Client: My target is arsenate reductase from Flammeovirgaceae: MHKIGDPSTIELYVRKDEYKDKQTIALAKSLGRNVHVHDIGTDAFTKTIWKDILKKLNLTPKELMNKANPYYQKNIRGKDFDSEGWLDVLMHHPFLIKAPIAVWKNKVKLLNSPQDLLKI

The starting minibinder is: GAAKLISRLLSRYNRAARKGDEKEMAKTIKEGRKAFGIEFVEMMVDYIEGDPFDEDLSEEERMRKTSKRKIKAIQKLLKRLA

Predicted starting complex, target first:
């Protein structure tokens, strides 16, 4: 059982089928960290988990979506929801969630490049 | 020397990456870290860094730009080890 709060452990929220995210896993493991991988594409997550991640990132659900994704541009852009409505949109379209996301010591960071792993 | 070992590690990493074998990818980076220190990991970060997509470039031009960046990452490490 993975222990919460272990300073040597990084929780990575990734898409396991994406090349970029496999590189992130490999790099994190190479730094000597215990890596616990969560697959955004296949694993079940609660709203509570995503609310906590969003709070710690200081982002709205809309801001955590990859707006450059063609699905977002065609099907979601221009629609207007309240905060809970946007969270529902996020939860129903997990492929739009920006990744990778690293969680360690109750901190959360959106990894925009591999360089961000060297900072954690 | 150092250049030969780095070349072998990168070839091994690239083969693992084509297969999507993140365990072998991580093992290869760890071996480089053991041999050359954290500077090897820093080189690997630059080596795998993505280039922004430039729609004005052809596929060949984008590949050449990526290759130049990767060569620069390797050269930077070799200069630090000299």
């Amino acid at each position: 059982m993975h222990k919460i709060g272990d300073p040597s452990t990084i929780e990575l929220y990734v898409r396991k089928d994406e090349y970029k995210d496999k590189q992130t896993i490999a790099l994190a493991k190479s730094l000597g960290r215990n890596v616990h991988v969560h697959d955004i594409g296949t694993d079940a997550f609660t709203k509570t988990i995503w609310k906590d991640i969003l709070k710690k990132l200081n982002l709205t659900p809309k801001e955590l979506m990859n707006k450059a994704n063609p699905y977002y541009q065609k099907n979601i852009r221009g629609k207007d929801f309240d905060s809970e409505g946007w969270l529902d949109v996020l939860m129903h379209h997990p492929f739009l969630i920006k990744a990778p996301i690293a969680v360690w010591k109750n901190k959360v960071k959106l990894l925009n490049s591999p360089q961000d792993l060297l900072k954690i | 020397g150092a250049a030969k070992l780095i070349s072998r590690l990168l070839s091994r990493y690239n083969r693992a990456a084509r297969k999507g074998d993140e365990k072998e990818m991580a093992k290869t980076i760890k071996e480089g870290r053991k041999a050359f220190g954290i500077e090897f990991v820093e080189m690997m970060v630059d080596y795998i860094e993505g280039d922004p997509f430039d729609e004005d470039l052809s596929e060949e031009e984008r590949m050449r730009k990526t290759s130049k960046r990767k060569i620069k990452a390797i050269q930077k490490l070799l200069k630090r080890l000299a």

Where do they meet?

Consultant: At a mostly helical patch of the target. Binder helix 2 lies against target Q23, A26, K29 and S30, and its R33 hydrogen bonds to the backbone of target S30 and L31. Binder helix 3 covers target Q23, L27, P114, Q115 and L118, while A17 in helix 1 rests on target Y19. All structures and outcomes here are computed predictions, untested by experiment.

Client: Each candidate is compared with the parent sequence, the best design so far. Rate V45A with Q75R as positive, negative, or null for affinity.

Consultant: Positive, by prediction, and both mutations enter the parent sequence. In binder helix 3, V45 sits against target L27, P114, Q115 and L118. Alanine keeps all but L27, while binder Y13 gains a hydrogen bond to target Q23 and binder E42 reaches target L118. A smaller side chain may let the helices settle closer. Position 75, in helix 4, has no lasting target contact either way, but the two mutations' effects cannot be separated.

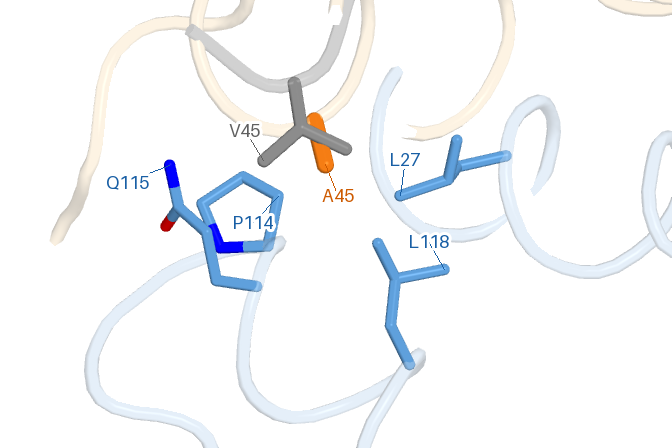
V45A beside target L27, P114, Q115 and L118, with the old side chain gray, the new one orange and target residues blue. The close-ups each come from a single predicted structure, whose polar contacts are dashed; the description keeps to bonds found in a majority of the models.

Client: Is D46F harmful or helpful?

Consultant: Harmful, the predictions suggest, so D46 stays. This helix 3 aspartate hydrogen bonds to target Q115. Phenylalanine still lies against that glutamine, but its ring cannot make the same bond to the amide, which probably makes it a poor exchange.

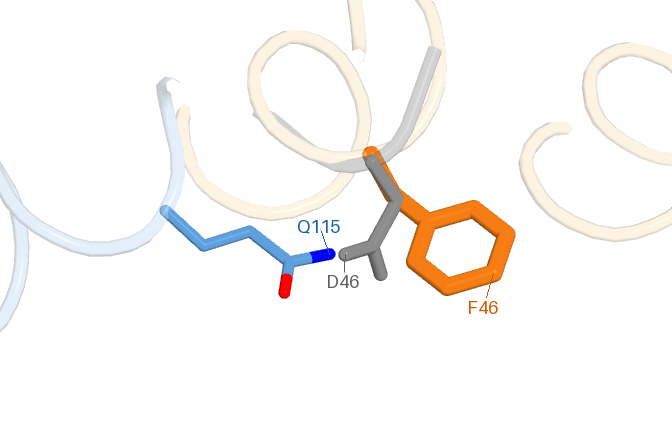
D46F beside target Q115.

Client: Give me a call on P52Q: keep, cut, or indifferent?

Consultant: Keep; predicted binding improves, and Q52 joins the parent sequence. The helix 3 proline only grazes target K20, A99, L111 and N112, and glutamine only grazes target K20, Q23 and P114. The gains are nearby: binder E49 now meets target P114 and hydrogen bonds to Q115, and binder D51 hydrogen bonds to target Y19. Proline restricts the backbone and lacks an amide hydrogen, so replacing it may let the helix position these neighbours better.

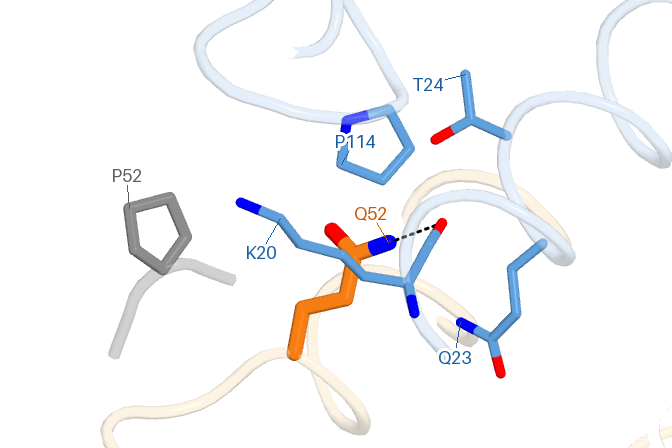
P52Q with target K20, Q23, T24 and P114, the old binder laid onto the new pose.

Client: Does D51V turn this into a better or a worse binder?

Consultant: A far worse binder, as modelled. D51, in helix 3, both leans on target Y19 and hydrogen bonds to it. Valine does neither and merely brushes target Q23. Binder E55 picks up contact with Y19, but that apparently cannot replace a carboxylate's hydrogen bond. D51 stays.

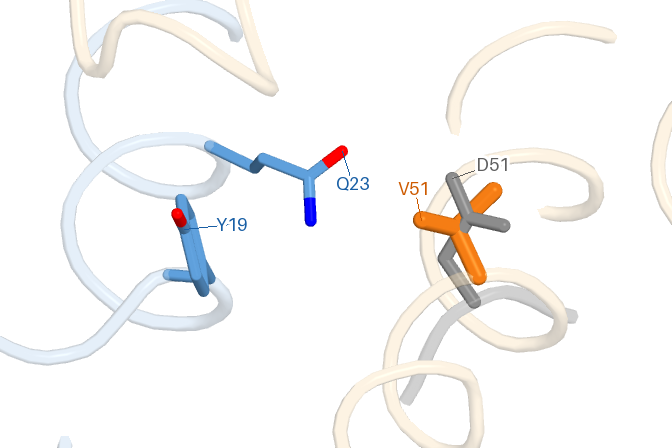
D51V beside target Y19 and Q23.

Client: Does D51L improve binding, or is it a liability?

Consultant: It's a predicted liability, and is dropped. Leucine also gives up the bond and packing with target Y19, leaving a faint contact with target Q23. It suits helices better than branched valine, which may explain the smaller setback, but neither offers a polar group.

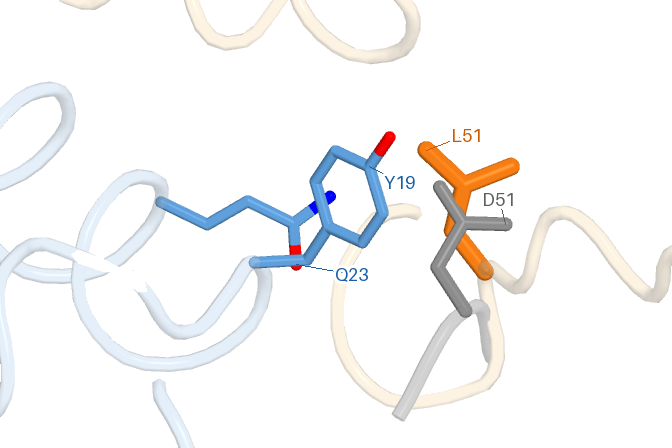
D51L beside target Y19 and Q23.

Client: Tell me whether the candidate with V41M and A45H gains or loses affinity.

Consultant: It is expected to lose a great deal, so neither mutation is kept. In the parent's helix 3, V41 skims target L27, S30, L31 and L118, and A45 nestles against target P114, Q115 and L118. The candidate cannot be placed reliably on the target, so its contacts are unknown. Two larger side chains may crowd this largely nonpolar patch, though neither can be blamed individually.

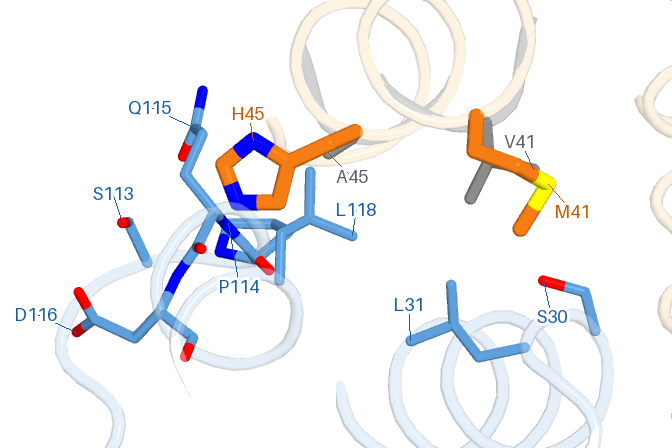
V41M and A45H laid onto the parent's pose, with target residues including S30, L31, P114, Q115 and L118.

Client: How does I48T rate for affinity: positive, negative, or null?

Consultant: Negative, by prediction, so I48 stays. From helix 3, isoleucine spans target Q23, L27 and P114, whereas threonine holds no consistent contact. Binder E49 also loses target P114 and Q115, and binder R33 loses its bond to the target L31 backbone. New hydrogen bonds link binder Y13 to target Y19, and the backbone of binder M44 and Y47 to target Q23. They seem not to compensate for the lost hydrophobic bulk.

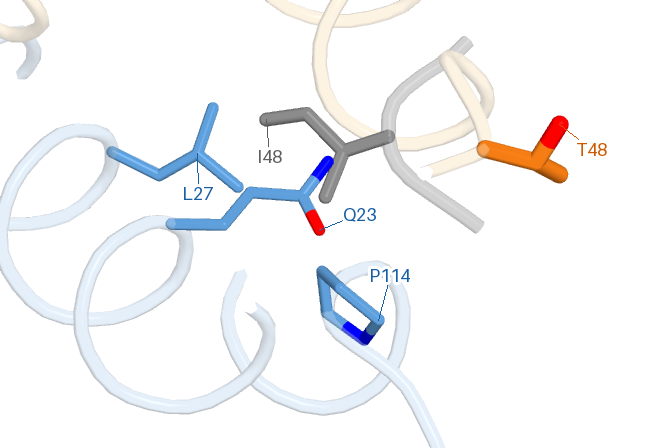
I48T beside target Q23, L27 and P114.

Client: Is I48A with E49R harmful or helpful?

Consultant: Very harmful, as computed, and both are discarded. No trustworthy bound arrangement emerges, so only the parent's contacts offer clues. Alanine removes most of the side chain that covers target Q23, L27 and P114. Arginine reverses the charge and adds length where binder E49 bonds to target Q115. Either mutation, or both, could be responsible.

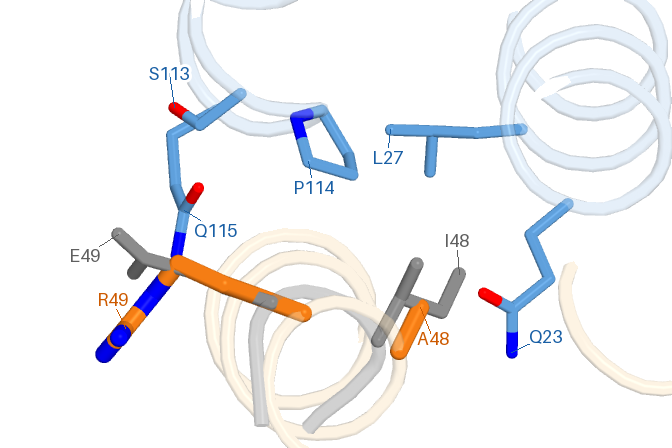
I48A and E49R with target Q23, L27, S113, P114 and Q115.

Client: Your call on E49Q: keep, cut, or indifferent?

Consultant: Indifferent; predicted binding is flat, and the parent sequence retains E49. Glutamine preserves both the contact with target P114 and the hydrogen bond to Q115, although binder A45 loses target L118. The neutral amide of Q115 can pair with either side chain, so hydrogen bonding probably matters more here than charge.

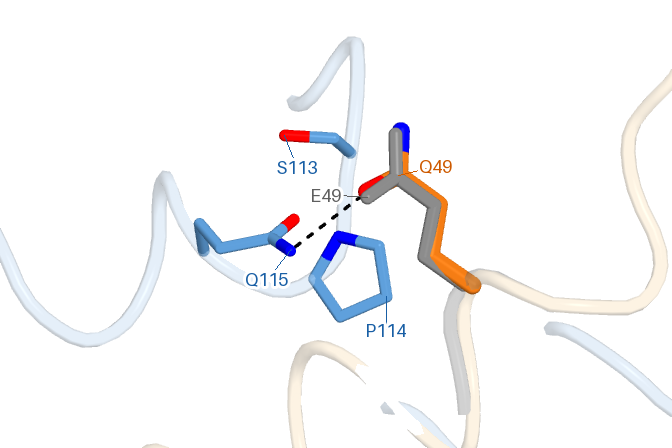
E49Q beside target S113, P114 and Q115.

Client: Assess whether F53Q makes a better or a worse binder.

Consultant: A better binder, by prediction, and Q53 enters the parent sequence. Neither side chain at this helix 3 position steadily touches the target. However, neighbouring Q52 gains a hydrogen bond to target Q23, while binder M25 loses target A26. The benefit looks indirect, perhaps a small adjustment at this end of the helix once the aromatic ring is gone.

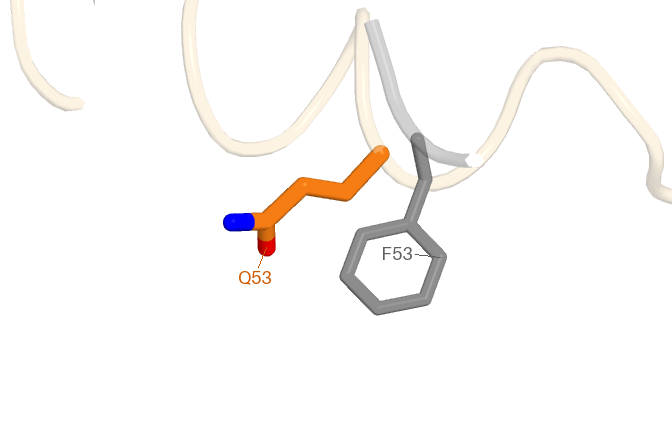
F53Q, with no target residue close enough to draw.

Client: Is R62W an improvement or a liability?

Consultant: A liability for modelled binding, so R62 stays. Neither residue engages the target from this spot in helix 4, yet helix 2 contacts shift. Binder E22 loses its salt bridge to target K29, and binder M25 and I29 lose target K22 and L27 respectively, both gaining target A26. The bulky tryptophan may alter how the binder's helices fit together.

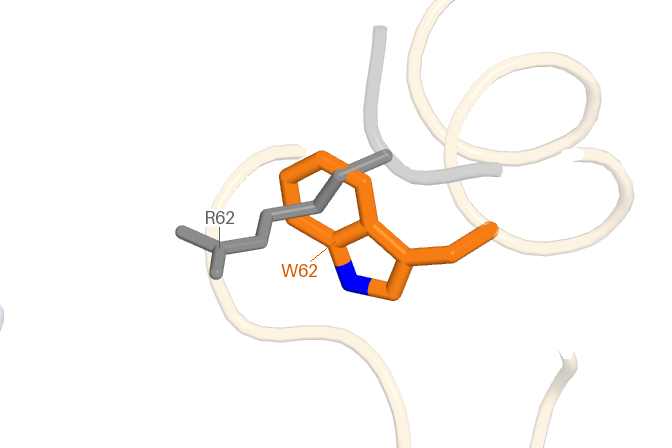
R62W, the old binder laid onto the new pose, with no target residue close enough to draw.

Client: Does the L5K candidate gain or lose affinity?

Consultant: Neither; predicted affinity is about the same, and L5 stays. This helix 1 position has no regular target contact as leucine or lysine. Binder I29 gains contact with target A26, without evident benefit.

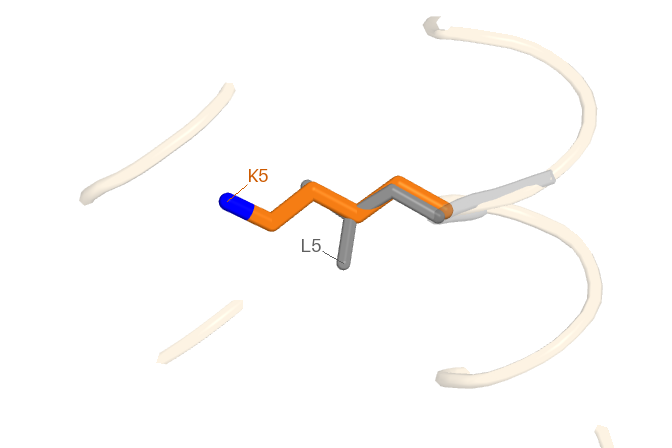
L5K, with no target residue near enough to show.

Client: Rate R69M as positive, negative, or null for affinity.

Consultant: Null, as computed, so R69 stays. The mutation removes a charge from helix 4, but neither side chain holds on to the target, and contacts elsewhere are unchanged.

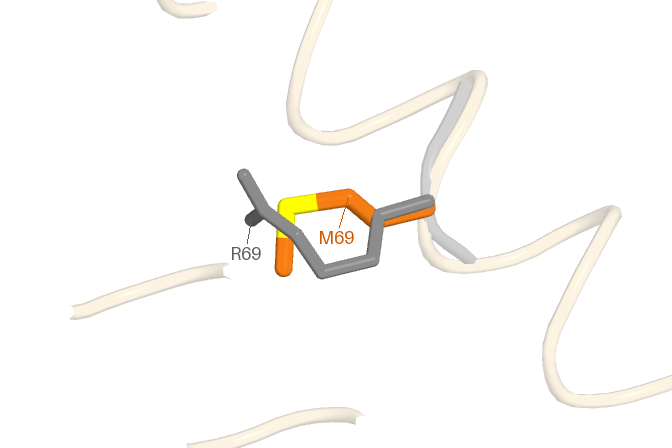
R69M, with no target residue within drawing range.

Client: Is K30A with D46E harmful or helpful?

Consultant: Neither, the predictions suggest, and the parent sequence stands. In helix 2, K30 rests on target S30, which alanine scarcely reaches. In helix 3, the longer glutamate loses D46's hydrogen bond and only brushes target Q115. Binder E49 shifts its packing from target Q115 to S113, and target P114 trades binder A45 for Q52. These gains and losses may roughly cancel.

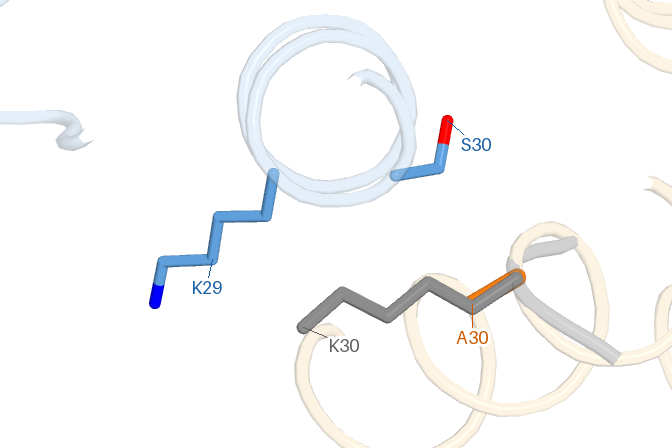
K30A beside target K29 and S30.

Client: Give me a call on D46E with K70N: keep, cut, or indifferent?

Consultant: Indifferent; modelled binding is flat, and neither is adopted. Position 70, in helix 4, makes no sustained target contact before or after. E46 again loses the bond to target Q115, with the same shifts at binder A45, E49 and Q52, which points to D46E as their source. That bond therefore looks dispensable, and the trouble with D46F may lie more in its bulky, nonpolar ring or lost charge.

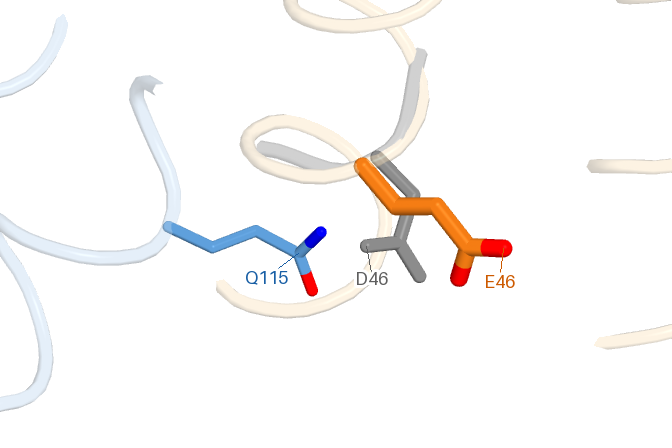
D46E beside target Q115.

Client: Does D51F make a better or a worse binder?

Consultant: A worse binder, by prediction, so D51 stays. In this parent, aspartate lies against target Y19 and hydrogen bonds to both Y19 and Q23. Phenylalanine only grazes Q23 and does not stack on the tyrosine. Binder A17 also loses target Y19 and binder Q52 its bond to target Q23, though binder I29 gains target A26. As with valine and leucine, a nonpolar side chain seems unable to replace the polar links.

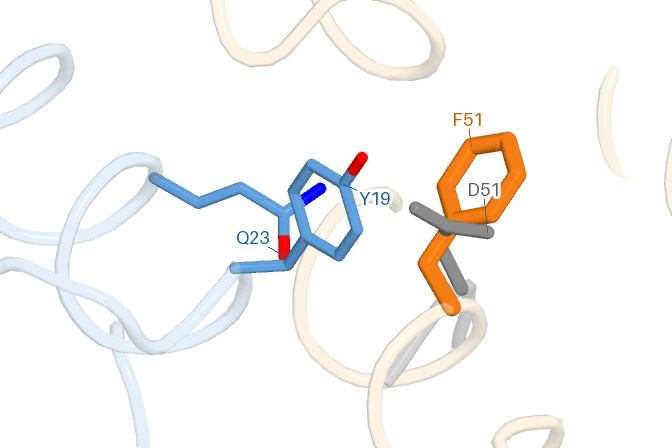
D51F beside target Y19 and Q23.

Client: Which design comes out best overall?

Consultant: The one carrying V45A, P52Q, F53Q and Q75R. It is predicted to be far better than the start, with a confidently modelled interface: GAAKLISRLLSRYNRAARKGDEKEMAKTIKEGRKAFGIEFVEMMADYIEGDQQDEDLSEEERMRKTSKRKIKAIRKLLKRLA

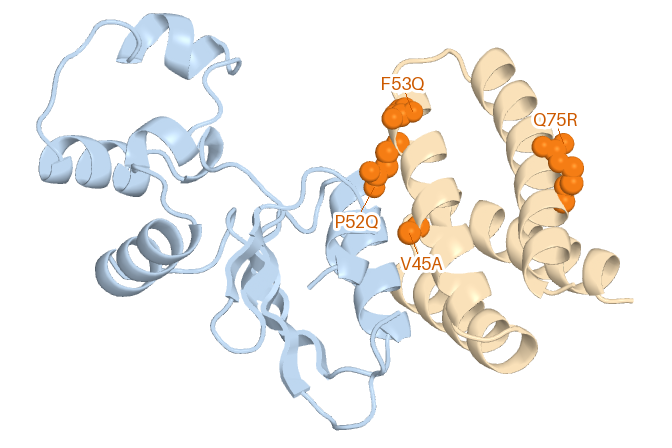
The whole final complex, with the target pale blue, the binder pale orange and side chains that differ from the start as orange spheres.

Client: What does this target want from a binder?

Consultant: The predictions favor a compact nonpolar centre on binder helix 3, bordered by hydrogen bonds. Small A45 fits target P114, Q115 and L118, and hydrophobic I48 covers target Q23, L27 and P114. Binder position 51 favors aspartate, bonded to target Y19 and Q23. Position 49 accepts glutamate or glutamine for target Q115, and 46 appears to tolerate either acid. Glutamine is preferred to proline at 52, where it ends up bonding to target Q23 and the K20 backbone, and to phenylalanine at 53.

The other helices add support, though these positions are not varied: binder Y13 bonds to target Q23, A17 meets target Y19, E22 pairs with target K29, I29 covers target L27 and S30, and R33 bonds to the target S30 backbone.

The predictions disfavor nonpolar residues at binder 51, phenylalanine at 46, a smaller polar residue at 48, I48A combined with E49R, and enlarging 41 and 45 together. They also argue against tryptophan at 62, where a mutation away from the target still appears to disturb the interface.